The target is a WYL domain-containing protein from Paenibacillaceae, and the sequence used here may represent a single domain of it. The binding site lies mostly on beta strands, where positively charged arginines sit among aromatic and other nonpolar side chains.

Target sequence: MNLSKWIGRDVELIYADADGRLTRRIVRLTRVDEAWAHGFDREKRLPRTFRLDGILAAHPAGVPGGRAQRRLG

The binder is a nanobody (VHH), whose framework supports three variable loops, CDR1, CDR2 and CDR3.

Starting design: QVQLQESGGGLVQAGGSLRLSCAASGYTVSTNFHGWYRQAPGKEREFVAAILIDGSTEYADSVKGRFTISRDNAKNTVYLQMNSLKPEDTAVYYCAAYEPGDDDPTQYWGQGTQVTVSS

Predicted starting complex, target first:
Amino acid sequence: MNLSKWIGRDVELIYADADGRLTRRIVRLTRVDEAWAHGFDREKRLPRTFRLDGILAAHPAGVPGGRAQRRLG
Amino acid sequence: QVQLQESGGGLVQAGGSLRLSCAASGYTVSTNFHGWYRQAPGKEREFVAAILIDGSTEYADSVKGRFTISRDNAKNTVYLQMNSLKPEDTAVYYCAAYEPGDDDPTQYWGQGTQVTVSS
Repeated sequence: MNLSKWIGRDVELIYADADGRLTRRIVRLTRVDEAWAHGFDREKRLPRTFRLDGILAAHPAGVPGGRAQRRLG
Repeated sequence: QVQLQESGGGLVQAGGSLRLSCAASGYTVSTNFHGWYRQAPGKEREFVAAILIDGSTEYADSVKGRFTISRDNAKNTVYLQMNSLKPEDTAVYYCAAYEPGDDDPTQYWGQGTQVTVSS
């Protein structure tokens, strides 16, 4: 999964946390390093971070009136 | 251990300026998120400004164009320049830092610095 091309954009993530629970998050992606994807939650106005191996799906978000383009890995 | 120390608050007349500082230790400002939040009496803490990991900035609508966040990597310090201050900017201002975590990063706060804007 190549997240780096979406740095600076809003991305919807499907994420499995350490307990295996699935969540959906929309964040502005700001950095991807070896262990973490870093983002900013614009609605809650706080940072969020995601283990790379917990990211199950990712695609661009924030298209008004339409669905974000789905990306398969 | 992450420690944050705010300074630079005080009493200022409306239309005036203040510069807040947040000195960090145990946390490298050049490669991490920093935020400023504020809390007025009887209100919830609200977002003011952030400098994101990629160096881009975010501002609350109420301060956009008046406040500027910046960092000085040599001093490991983040600043909030506040211009054209209004009485509604009166609050305790907190600097915030974060460690990476599983969806919910660990949040660190300073002790806060009081800003009072008189009309």

Residues are numbered sequentially along each chain, without an antibody numbering scheme. All the complexes described are computed models, and the binding outcomes drawn from them are predictions rather than measurements.

In the starting model, CDR1 and CDR2 lie against the region around target T30, R31 and F40, while framework residues meet target R45. CDR3 runs alongside target P47 to T49 and reaches Y15 and R51. Each step is compared with the working design, the best variant up to that point.

Step 1 changes G to W at position 101 in CDR3, where the glycine backbone forms a hydrogen bond with target T49. The substitution is predicted to impair binding, and glycine stays. The variant cannot be placed on the target with confidence, so its contacts are unknown. The large, rigid indole may be hard to accommodate in this part of the loop.

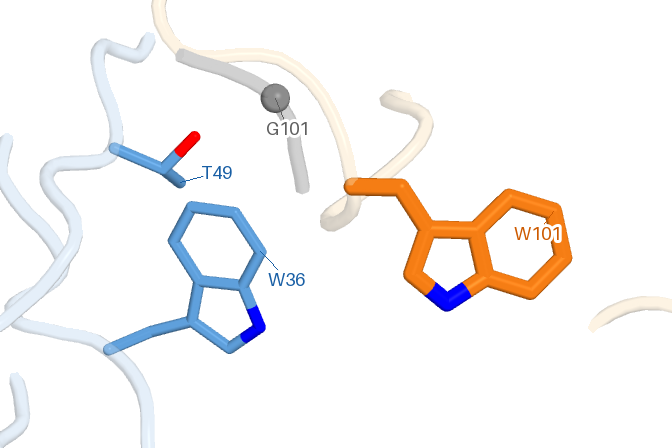
G to W at position 101 near target W36 and T49, with the variant laid onto the earlier pose, the old side chain in gray, the new one in orange and target residues in blue. Throughout, dashed lines are the polar contacts of just the one model drawn; the text follows the consensus of the predictions, so the two can differ.

Step 2 substitutes Y to R at position 98, a CDR3 residue that rests against target P47. This variant is inferior by the score and is set aside. Modeling yields no reliable complex. Plausibly, a flexible, positive side chain is a poor replacement for an aromatic ring against proline, especially on a surface already rich in arginine.

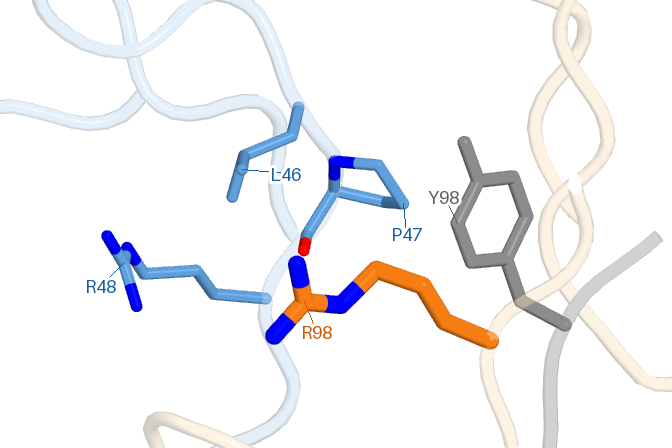
Y to R at position 98, shown with target L46, P47 and R48.

Further along CDR3, step 3 changes P to I at position 105, where the proline lies against target P47 and R48. Binding is predicted to be greatly impaired, so proline is retained. The variant's position on the target is uncertain. Because isoleucine is also nonpolar, the loss may reflect the way proline restricts the backbone and shapes the loop.

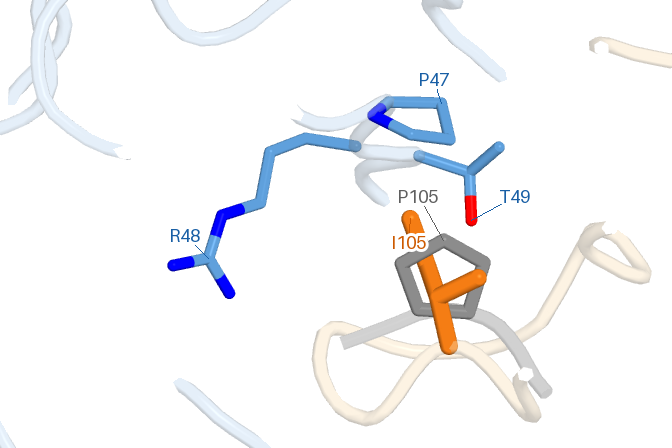
P to I at position 105, beside target P47, R48 and T49.

Step 4 turns to CDR2 with I to Y at position 53, where isoleucine contacts target R31 and H38. Predicted binding is essentially unchanged, and the working design keeps isoleucine. The tyrosine lies against target T30 and R31 and hydrogen bonds to R31, while a few contacts shift elsewhere. It appears to trade one set of interactions for another of similar value.

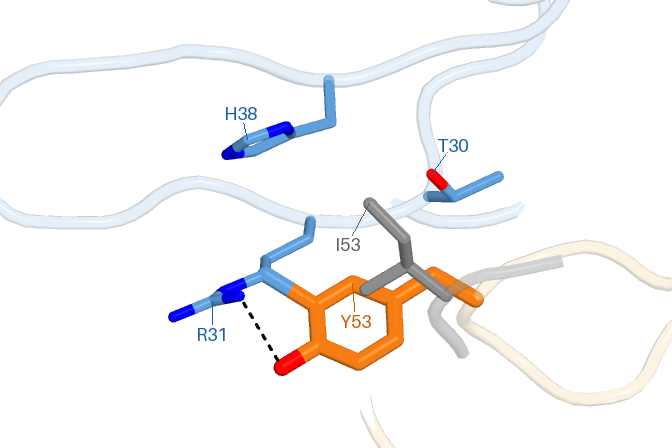
I to Y at position 53, with target T30, R31 and H38.

Step 5 combines G to L at position 101 with D to Y at position 102. The glycine has its backbone bond to target T49. The aspartate nestles against target Y15 and D17, hydrogen bonds to Y15 and the backbone of A18, and forms a salt bridge with R51. Together the substitutions are predicted to impair binding, and neither is kept. No dependable pose emerges. Losing the aspartate's polar network is a reasonable explanation, but this step cannot separate the two effects.

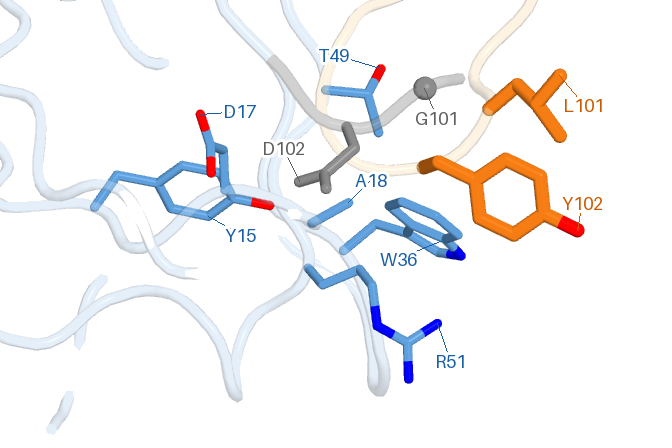
G to L at position 101 and D to Y at position 102, with target Y15, D17, A18, W36, T49 and R51.

In step 6 the substitution is N to L at position 32, a CDR1 residue with no consistent target contact. By the score the variant is inferior, and asparagine remains. The modeled complex is unreliable, and contacts do not explain the result, although an effect on the loop's own shape is possible.

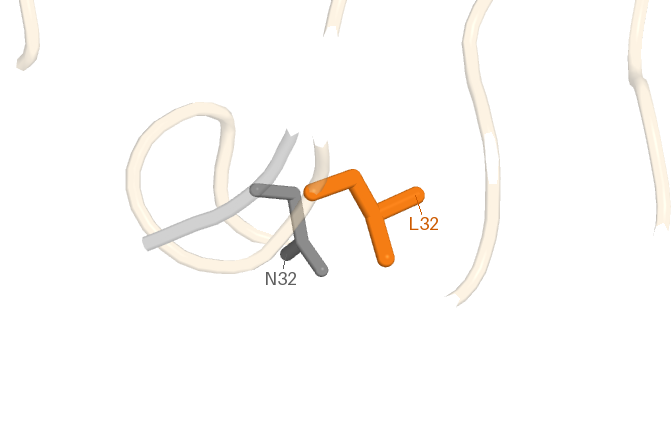
N to L at position 32, with the variant laid onto the earlier pose and no target residue near enough to draw.

Step 7 pairs L to S at position 52 in CDR2 with D to Q at position 103 in CDR3. The leucine touches target T30 and F40. The aspartate forms salt bridges with target R25 and R48, and its backbone hydrogen bonds to that of T49. The pair is predicted to improve binding, and both substitutions enter the working design.

Binder S52 makes no lasting contact. Binder Q103 keeps the backbone pairing with target T49, fits against Y15, T23 and F50, hydrogen bonds to T23 and R25, and makes a backbone hydrogen bond with R48. Elsewhere, binder P105 exchanges target P47 for L46, and binder I53 and P100 lose their contacts with target R31 and W36, respectively. The longer, neutral glutamine can both donate and accept hydrogen bonds, which may suit this partly aromatic patch, though this step alone cannot assign the gain to either substitution.

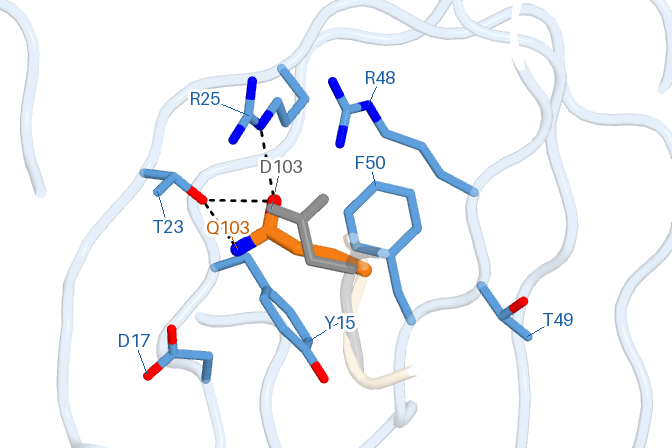
D to Q at position 103, among target Y15, T23, R25, R48, T49 and F50.

Step 8 changes Y to F at position 59, a CDR2 residue that only grazes target R45. The two designs are about level by the score, so tyrosine stays. Phenylalanine makes the same marginal contact, suggesting that the hydroxyl contributes little at this edge of the interface.

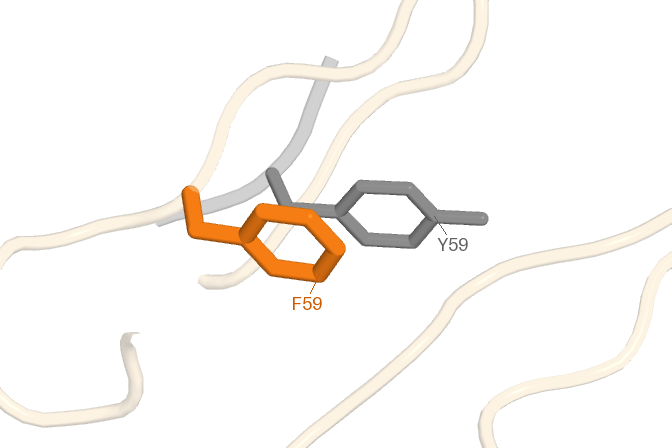
Y to F at position 59, with no target residue close enough to be shown.

Step 9 makes the same chemical change, Y to F, at position 98, where the ring meets target P47. The variant is superior by the score and becomes the working design. Phenylalanine contacts target L46 as well as P47. Taken with the arginine of step 2, this suggests that the patch prefers a nonpolar ring to a side chain with a polar or charged tip.

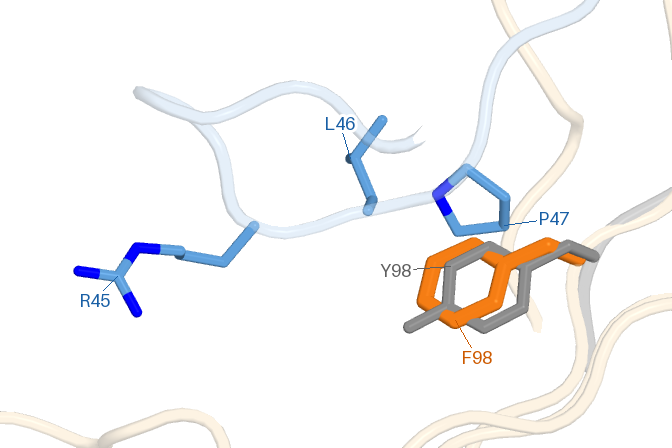
Y to F at position 98, next to target R45, L46 and P47.

In CDR1, step 10 substitutes F to I at position 33, another ring that leans on target P47. The change is predicted to impair binding and is dropped. Isoleucine still reaches P47, but binder E58 loses its salt bridge with target R42. A shorter, branched side chain may seat the binder differently than a flat ring does, with effects beyond its own neighbors.

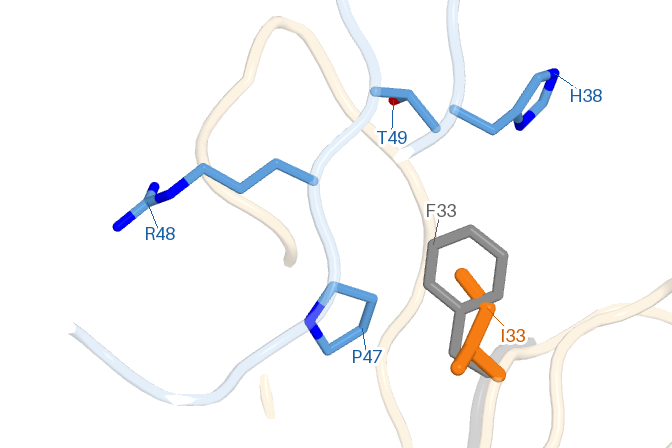
F to I at position 33, with target H38, P47, R48 and T49.

Step 11 changes G to K at position 101, where glycine still bonds through its backbone to target T49. There is no appreciable change in predicted binding, and glycine is kept. Lysine preserves that bond and adds no other contact. Glycine is therefore not essential in this design. A flexible chain may be easier to accommodate than the tryptophan of step 1, although the working design has also changed since then.

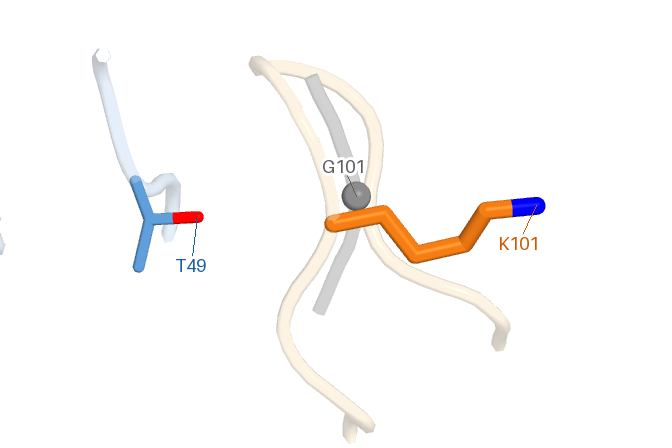
G to K at position 101, beside target T49.

Step 12 substitutes E to W at position 58 in CDR2. The glutamate now forms salt bridges with target R28 and R42 and lies against F40. The result is inferior by the score, leaving glutamate in place. Tryptophan covers target R28, T30 and F40 but cannot form salt bridges. Its added packing apparently fails to make up for the negative charge lost beside the arginines.

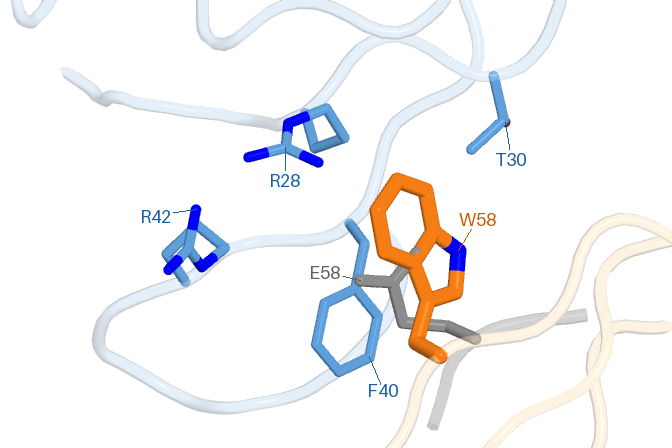
E to W at position 58, with target R28, T30, F40 and R42.

Step 13 changes Q to D at position 103, restoring the starting residue. The glutamine engages target Y15, T23, R25 and F50, with backbone bonds to R48 and T49. The reversal is predicted to impair binding severely, and glutamine is retained. Aspartate only brushes target A18 and R48 and does not recover its original salt bridges. Since binder S52 is unchanged, this comparison isolates position 103 and supports the inference that glutamine drives the gain in step 7.

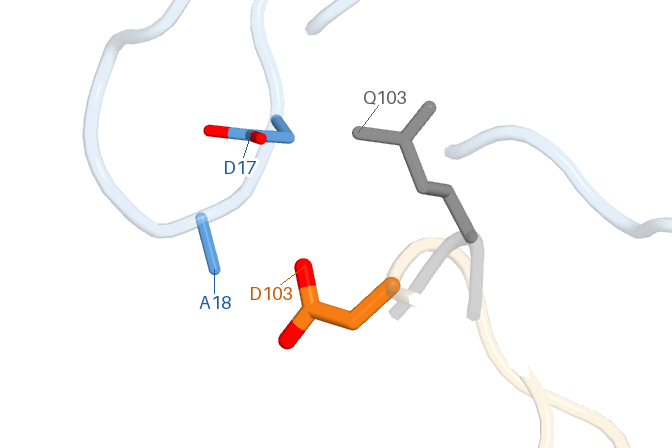
Q to D at position 103 near target D17 and A18, with the earlier binder laid onto the new pose.

Step 14 introduces F to Y at position 33, where phenylalanine contacts target P47. This substitution is predicted to improve binding and is carried forward. Tyrosine keeps the P47 contact, extends to target T49 and hydrogen bonds to H38. Unlike the isoleucine of step 10, it preserves the ring, and its hydroxyl probably helps because it finds a partner. At position 98, where the hydroxyl has no modeled partner on the target, the preference runs the other way.

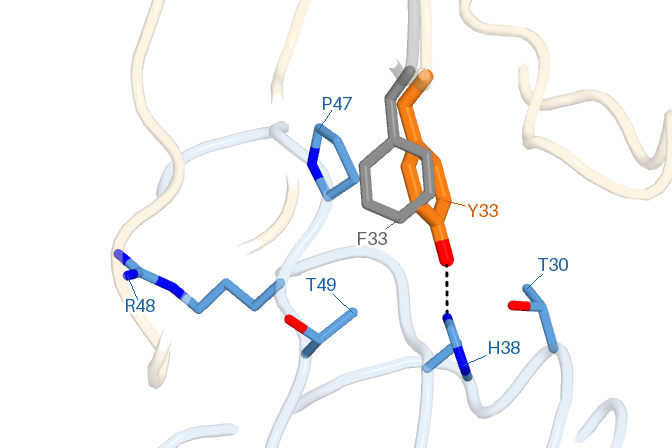
F to Y at position 33, with target T30, H38, P47, R48 and T49.

Step 15 changes S to M at position 52, where serine has no persistent contact with the target. By the score the variant is superior, and it becomes the working design. Methionine lies across target T30, G39, F40 and P47, while binder D104 loses a salt bridge with target R21. The long, flexible, nonpolar side chain likely fills space that serine leaves empty. It also touches residues that the starting leucine does not, but those two side chains are never compared directly.

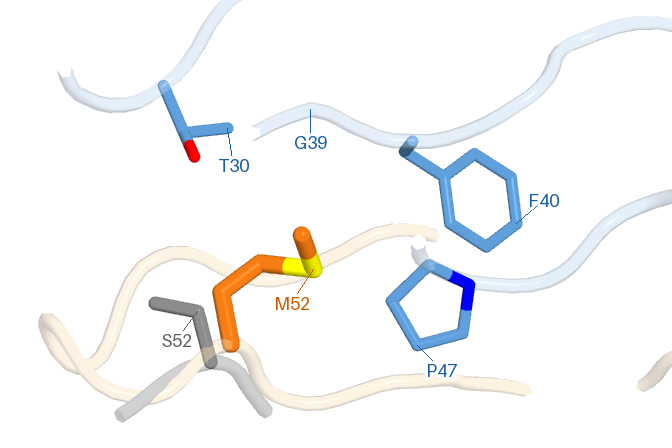
S to M at position 52, with target T30, G39, F40 and P47.

Step 16 makes the single substitution D to Y at position 102, where aspartate maintains its network with target Y15, D17, A18 and R51. The variant is far inferior by the score, and aspartate stays. Tyrosine makes only a backbone hydrogen bond to target T49, and the neighboring binder Q103 loses its own backbone pairing with that residue. In agreement with step 5, the site seems to favor a compact carboxylate, whose replacement by a bulky ring also disturbs the adjoining loop.

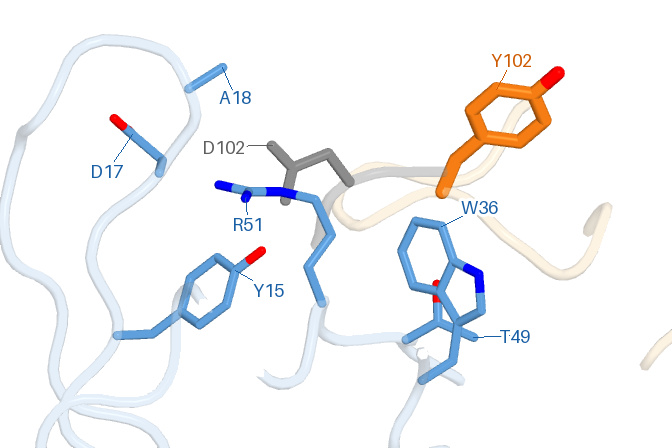
D to Y at position 102, among target Y15, D17, A18, W36, T49 and R51.

The best design overall is the one from step 15. Relative to the start, it carries F to Y at position 33, L to M at position 52 (by way of serine), Y to F at position 98 and D to Q at position 103. It is far superior to the starting design by the score, and its interface is modeled with confidence.

Final design: QVQLQESGGGLVQAGGSLRLSCAASGYTVSTNYHGWYRQAPGKEREFVAAIMIDGSTEYADSVKGRFTISRDNAKNTVYLQMNSLKPEDTAVYYCAAFEPGDQDPTQYWGQGTQVTVSS

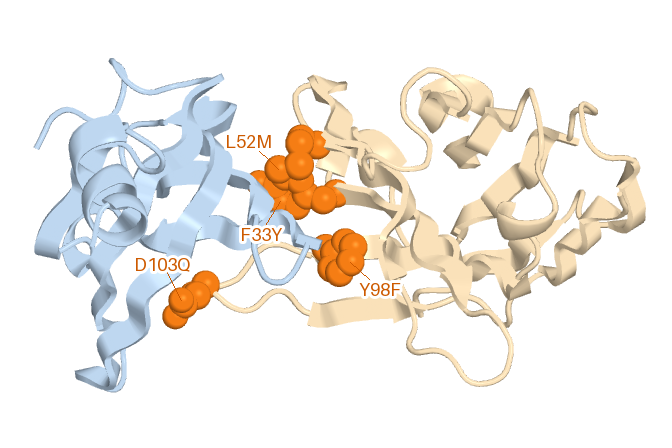
The whole final complex, with the target in pale blue, the binder in pale orange and the side chains that differ from the start as orange spheres.

Against this target, the predictions favor a nonpolar center with well-matched polar groups around it. At the center, target F40, L46 and P47 are best served by a long nonpolar side chain at binder position 52, a plain aromatic ring at 98 and a tyrosine at 33 that can also bond to target H38. In CDR3, the models favor backbone bonds to target T49, aspartate at 102 facing target Y15 and R51, glutamine at 103 reaching target T23, R25 and F50, and proline at 105. Glutamate at 58 complements target R28 and R42. Binder Y37 and F47 meet target R45, and binder D104 pairs with target R48, although no step tests these positions.

Binder positions 53, 59 and 101 tolerate tyrosine, phenylalanine and lysine, respectively, without predicted gain. The predictions argue against large aromatics at 58, 101 or 102, arginine at 98, isoleucine at 33 or 105, and leucine at 32. They also call for judging charge one position at a time: on this arginine-rich surface, acidic side chains are favored at 58 and 102, while a neutral amide is strongly preferred at 103.